Q: What is the target, and where is the site?

A: It is a head-tail adaptor protein from Mesorhizobium, possibly just one domain. The site consists mostly of strands and loops, mixing hydrophobic and charged residues. Nothing here has been made or assayed; structures and binding effects alike are computed.

Q: The target sequence is: MTGAGDLDRRIELQSATINNSADYNEEVLTWATYASPWAKMEFHSSTESEASARQYAEMGLFFTIRWRPGVDPKHRLIFEDGTYEILGRPREIGRRQFLKLQARLIE

The starting nanobody, my first template, is: EVQLVESGGGLVQAGESLRLSCAASGSLAKFYIIGWYRQPPGKQREGVAAIFSHGSTIYAESVKGRFAISKANAKNTVYLQMNSLRPEDTAVYYCKVVQPGQDYWGQGTQVTVSS

The two are predicted to dock like this:
Amino acid sequence: MTGAGDLDRRIELQSATINNSADYNEEVLTWATYASPWAKMEFHSSTESEASARQYAEMGLFFTIRWRPGVDPKHRLIFEDGTYEILGRPREIGRRQFLKLQARLIE
Amino acid sequence: EVQLVESGGGLVQAGESLRLSCAASGSLAKFYIIGWYRQPPGKQREGVAAIFSHGSTIYAESVKGRFAISKANAKNTVYLQMNSLRPEDTAVYYCKVVQPGQDYWGQGTQVTVSS
């Protein structure tokens, strides 16, 4: 069971804003940090992430934060300057106690 | 591309220690994760421990306090120190590099812990 004392890693949650650039009607994706929560980082087997039979979703990297509204699978997560995509819908733990996010390193 | 060479496996008695090495060569990305997985007899491969390019570590609950992962920066070599070994730690241990674009696996090294 995750308690607040287990949240010992700092992460950033980012969302993107699409801005049109000047004369060429270009869309520019701008990422901004909207939260910097503390997280518990966990490493699970690929079967928990439900990869297909004998396939490995590989790292099975999870970050658990205190519950908050508005975390979306299209957001991204920064941990120690690495950029991670959020895989699937955030999973609520307890009744609005925690959110568990599965992450994959993308840059 | 990245090549991985594991070493250090073997047969030991319960309670003893082993140290596994994973030497990575080739083009590592700026951000990567190097981890150890194991496949016990008749079971699926499971994660054991991982170390990030910046040095942060994570462990599976079953090995916390007994196993320690570390990295030799100059050699691109990752070590898994396995203490207080138990028969259930018996498995083929694989090294893996996770980085943007493509992941790489080692060939595996057998660890057998007899009671």

Numbering runs sequentially along each chain, without an antibody scheme. In the binder's CDR1, Phe31 rests against target Asp81, Gly82, Leu105 and Glu107. Is Phe31Asn predicted to mature affinity?

A: Yes, it is, and it becomes the template. Asn31 hydrogen-bonds to the backbones of Asp81 and Glu107 while still touching Leu105. An amide probably suits these exposed polar groups better than a ring.

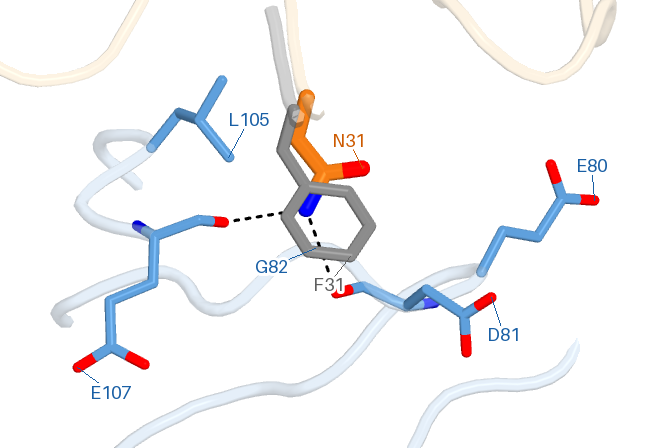
Phe31Asn beside target Asp81, Gly82, Leu105 and Glu107, with the old side chain gray, the new one orange and target residues blue. In every panel, a dashed line is a polar contact in that particular model; the description keeps to bonds found in a majority of the models.

Q: CDR2's His54 hydrogen-bonds to target Glu80. Should ordering His54Gly give me a better binder?

A: Yes, a better one is predicted, so the edit stays. Gly54 only grazes Glu80, and the contacts don't explain the gain.

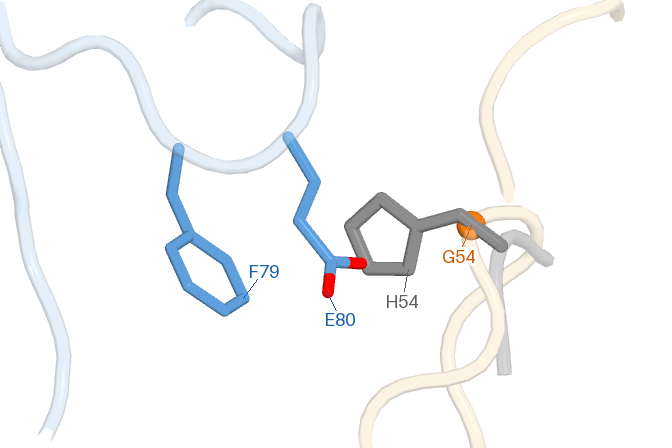
His54Gly near target Phe79 and Glu80.

Q: CDR3's Asp103 sits near the like charge of target Glu58. Can Asp103Arg out-bind the template?

A: No, it is predicted to fall short. Arg103 forms a salt bridge with Glu58, but binder Ile33 loses target Met59, which may outweigh it.

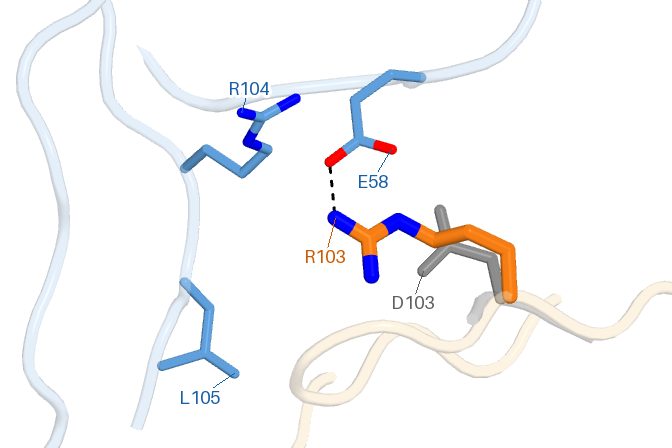
Asp103Arg with target Glu58, Arg104 and Leu105.

Q: Binder Gln102 has no stable target contact. Would Gln102Arg count as affinity-maturing?

A: No, predicted affinity stays flat, and Gln102 remains. Arginine finds no lasting partner either.

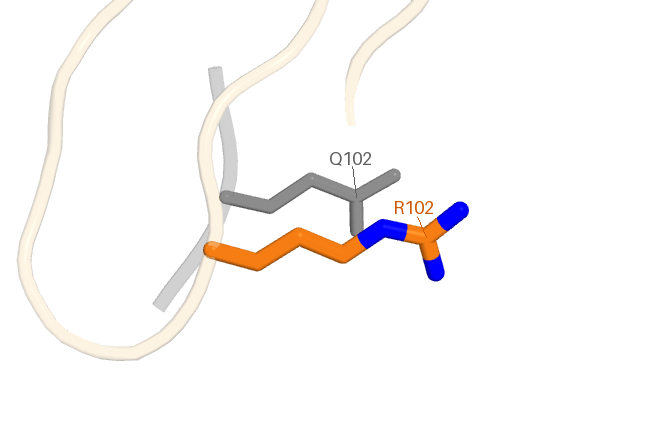
Gln102Arg, with no target residue near enough to draw.

Q: Binder Ile33 touches target Met59, and Pro100 lies against Leu105, Ile106 and Glu107. Would Ile33Tyr/Pro100Arg be a better binder to order?

A: Yes, by prediction, and both edits join the template. Tyr33 meets Leu61 and Leu105, while Arg100 only skims Leu105 and Ile106. Binder Gly101 gains a backbone-to-backbone hydrogen bond with Leu105, which Asn31 stops touching. The ring may fill a hydrophobic gap, or removing proline may free the loop; neither edit can be credited alone.

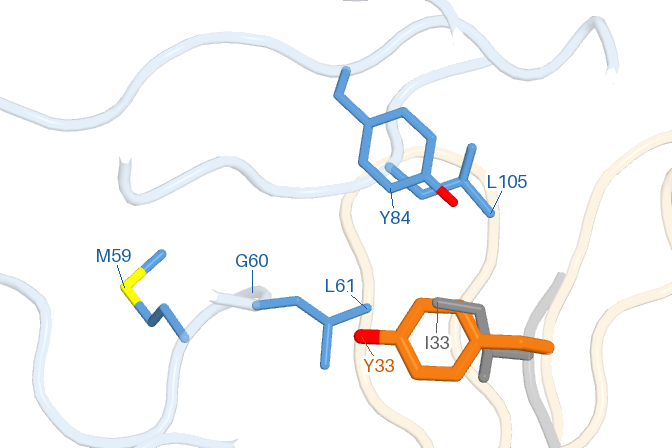
Ile33Tyr with target Met59, Leu61, Tyr84 and Leu105.

Q: Binder Ser56 touches target Phe79 and hydrogen-bonds to Glu80, while Gln99 brushes Leu105. Can Ser56Arg/Gln99His beat the template?

A: No, it falls far short in the prediction. Arg56 makes a salt bridge with Glu80 but leaves Phe79 and presses against target Arg9, while His99 has no stable contact. Repulsion from Arg9 is plausible, though either edit could contribute.

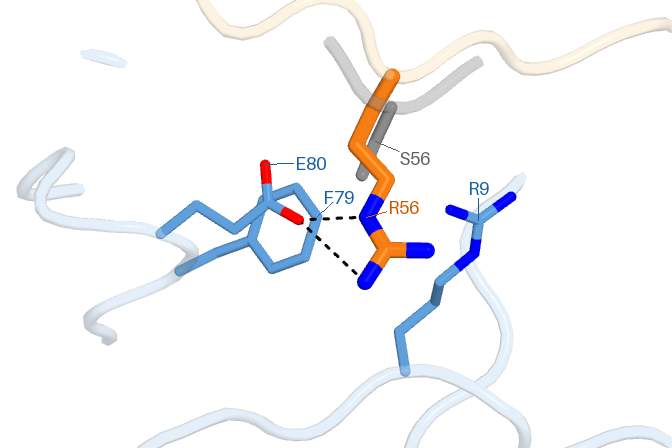
Ser56Arg with target Arg9, Phe79 and Glu80.

Q: Binder Tyr33 sits against target Leu61 and Leu105. Does Tyr33Val mature affinity?

A: No, it erodes predicted affinity. Val33 just brushes Tyr84 and Leu105, and seems too short to span the leucines.

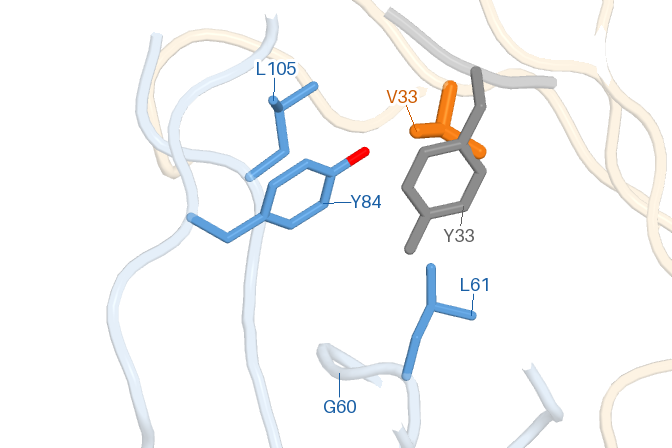
Tyr33Val with target Leu61, Tyr84 and Leu105.

Q: Binder Asn31 bonds to the backbones of target Asp81 and Glu107, and Arg100 skims Leu105 and Ile106. Would ordering Asn31Phe/Arg100Ile get me a better binder?

A: No, a far worse one is expected. The pose shifts, and neither new residue holds a contact. Binder Tyr32 moves against Gly82, Leu105 and Glu107, but Tyr33 loses both leucines and Gly101 its bond to Leu105. The pair apparently unsettles this edge of the interface.

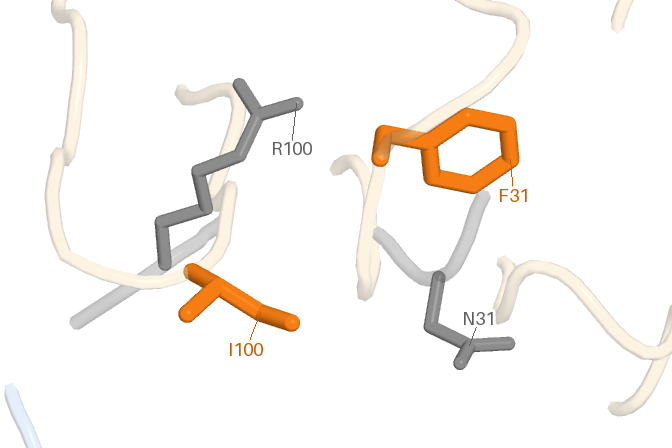
Asn31Phe/Arg100Ile, with the old binder laid onto the new pose and no target residue within drawing range.

Q: CDR2's Phe52 nestles against target Met41, Leu61 and Phe79. Can Phe52Leu out-bind the template?

A: No, it is modelled as weaker. Leu52 keeps the same partners, but probably fills this hydrophobic patch less fully than a flat ring.

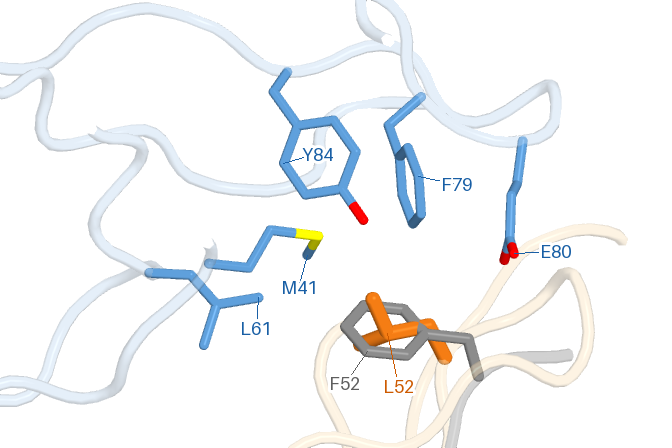
Phe52Leu among target Met41, Leu61 and Phe79.

Q: Is Tyr33Gly, which removes the binder ring lying on target Leu61 and Leu105, affinity-maturing?

A: No, predicted affinity drops sharply. Gly33 makes no lasting contact, presumably leaving a gap over the leucines.

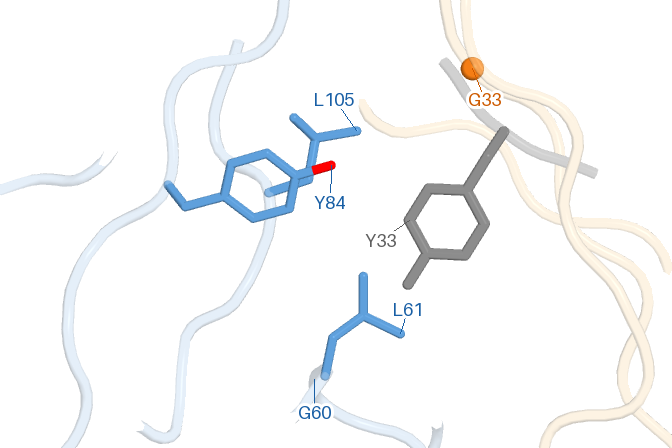
Tyr33Gly with target Leu61, Tyr84 and Leu105.

Q: Phe52Tyr adds a hydroxyl to the binder ring contacting target Met41, Leu61 and Phe79. Would that be a better binder to order?

A: No, a worse one is predicted. Tyr52 keeps those contacts and hydrogen-bonds to target Tyr84. That bond may not repay the cost of burying a polar group.

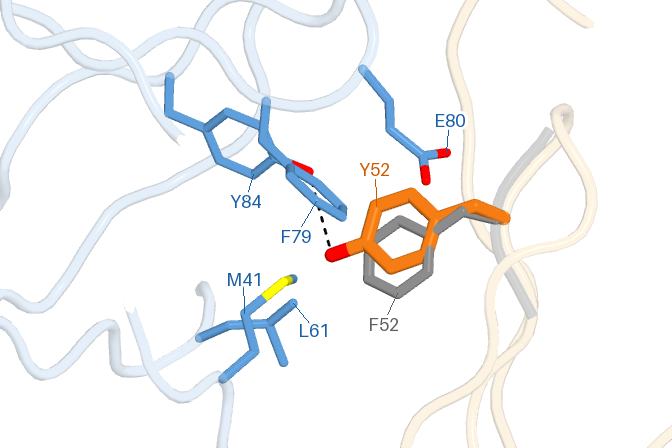
Phe52Tyr with target Met41, Leu61, Phe79 and Tyr84.

Q: Binder Ile58 contacts target Phe43 and Leu61. Can Ile58Tyr outdo the template?

A: No, its computed binding falls short. Tyr58 lies along Met41, Glu42 and Phe43 but loses Leu61, suggesting a poorer shape match.

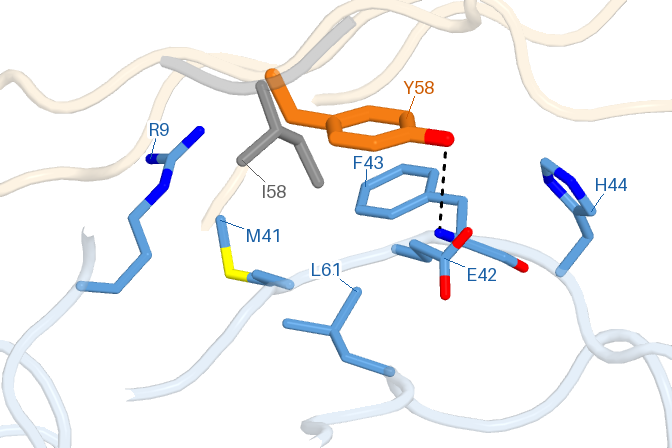
Ile58Tyr with target Met41, Glu42, Phe43 and Leu61.

Q: Would Ile58Val, trimming that same contact with Phe43 and Leu61, mature affinity?

A: No, modelled affinity erodes. Val58 also trades Leu61 for Met41 and Glu42. With larger and smaller residues both losing Leu61, isoleucine's particular shape seems to matter.

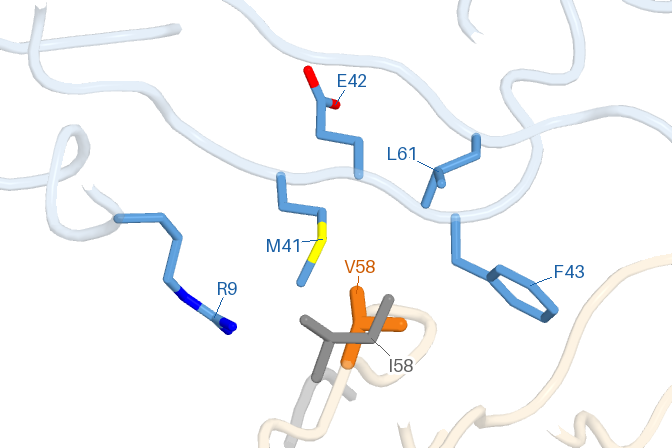
Ile58Val with target Met41, Glu42, Phe43 and Leu61.

Q: Binder Asn31 bonds to the backbones of target Asp81 and Glu107, and Gly101's backbone bonds to Arg104 and Leu105. Should I expect a better binder from Asn31Glu/Gly101Ser?

A: No, expect a worse one. Glu31 has no stable contact, and Ser101 bonds to Ile106's backbone instead. Binder Tyr32 gains hydrogen bonds to Tyr84 and Phe79's backbone, but Tyr33 leaves both leucines. Glutamate cannot donate hydrogen bonds as asparagine does and may be repelled by the acidic neighbors, though serine could share the blame.

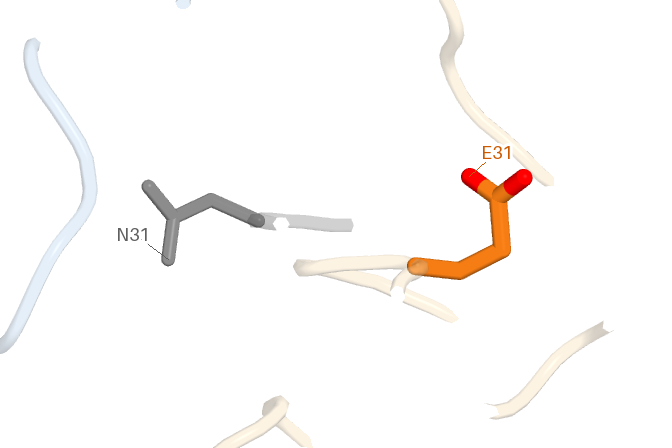
Asn31Glu, with the old binder laid onto the new pose and no target residue close enough to show.

Q: Binder Gly54 grazes target Glu80. Can Gly54Arg out-bind the template?

A: No, the prediction is a tie, so glycine stays. Arg54 leans on Glu80 and forms a salt bridge with Asp81. The gain may be offset by the cost of restraining a flexible side chain.

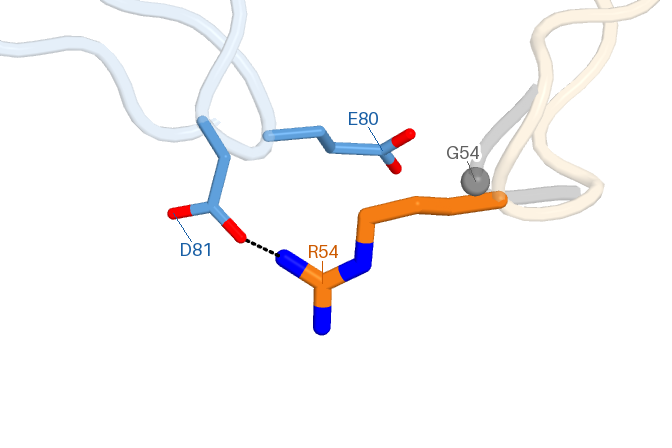
Gly54Arg beside target Glu80 and Asp81.

Q: Binder Phe52 contacts target Met41, Leu61 and Phe79, and Ile58 contacts Phe43 and Leu61. Is Phe52Leu/Ile58Val an affinity-maturing pair?

A: No, it greatly erodes predicted affinity, more than either edit alone. Leu52 keeps its partners, while Val58 again loses Leu61. Binder Ser53 and Gly54 gain hydrogen bonds to Asp81, which apparently cannot offset thinner packing on both sides of the patch.

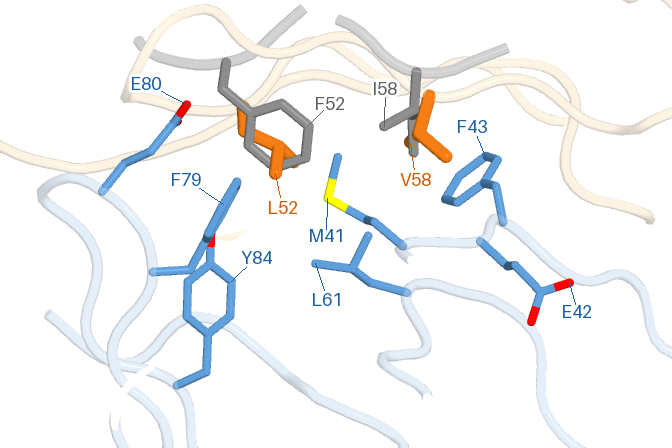
Phe52Leu/Ile58Val with target Met41, Phe43, Leu61 and Phe79.

Q: Tyr33Asn puts an amide where the binder's ring meets target Leu61 and Leu105. Would ordering it give me a better binder?

A: No, a much worse one is predicted. Asn33 hydrogen-bonds to Tyr84 and touches Leu105 but loses Leu61. As with valine and glycine, a smaller residue probably leaves the leucines poorly covered.

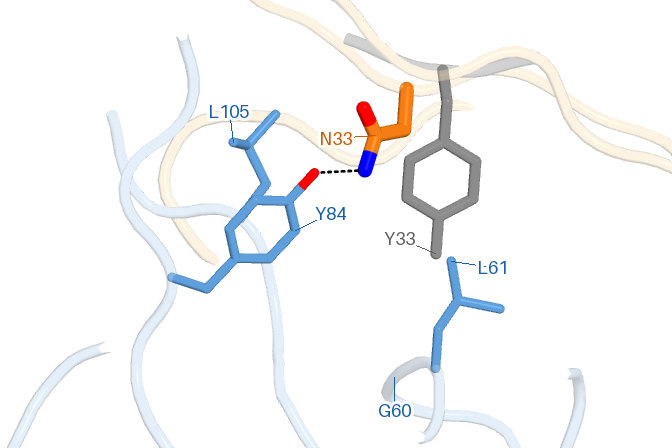
Tyr33Asn with target Leu61, Tyr84 and Leu105.

Q: Which design is best overall?

A: The template carrying Phe31Asn/Ile33Tyr/His54Gly/Pro100Arg. It is predicted to bind far better than the start, with a confidently modelled interface.

Its sequence is: EVQLVESGGGLVQAGESLRLSCAASGSLAKNYYIGWYRQPPGKQREGVAAIFSGGSTIYAESVKGRFAISKANAKNTVYLQMNSLRPEDTAVYYCKVVQRGQDYWGQGTQVTVSS

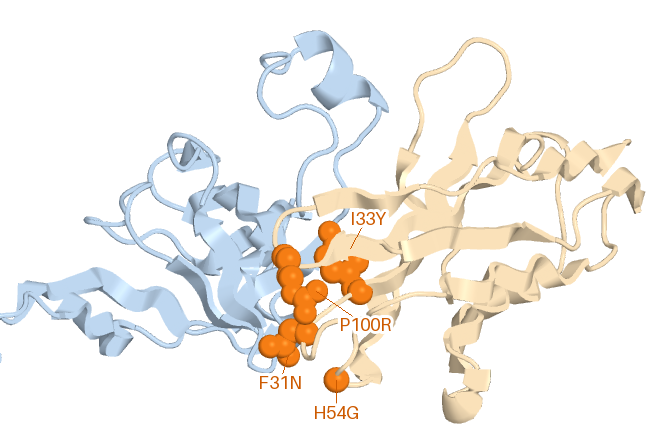
The final complex, with the target pale blue, the binder pale orange and side chains that differ from the start as orange spheres.

Q: What does this target want from a binder?

A: The predictions favor close hydrophobic packing around target Leu61: a large ring at binder position 33 reaching Leu105, phenylalanine at 52 against Met41 and Phe79, and isoleucine at 58 against Phe43. Binder Tyr37 and Ala50 also cover Phe43.

Around that core, they favor neutral hydrogen-bonding groups: Asn31 to the backbones of target Asp81 and Glu107, Ser56 to Glu80, Thr57's backbone to Arg9, and Gly101's backbone to Arg104 and Leu105. Framework Arg45 adds a salt bridge with target Glu58. Binder position 54 accepts glycine or arginine, and 102 glutamine or arginine.

They argue against shrinking 33, 52 or 58, using tyrosine at 52 or 58, and, less certainly, placing positive charge near target Arg9. Avoid trading packing for polar contacts, since the salt bridges introduced at 54, 56 and 103 bring no predicted improvement in their variants.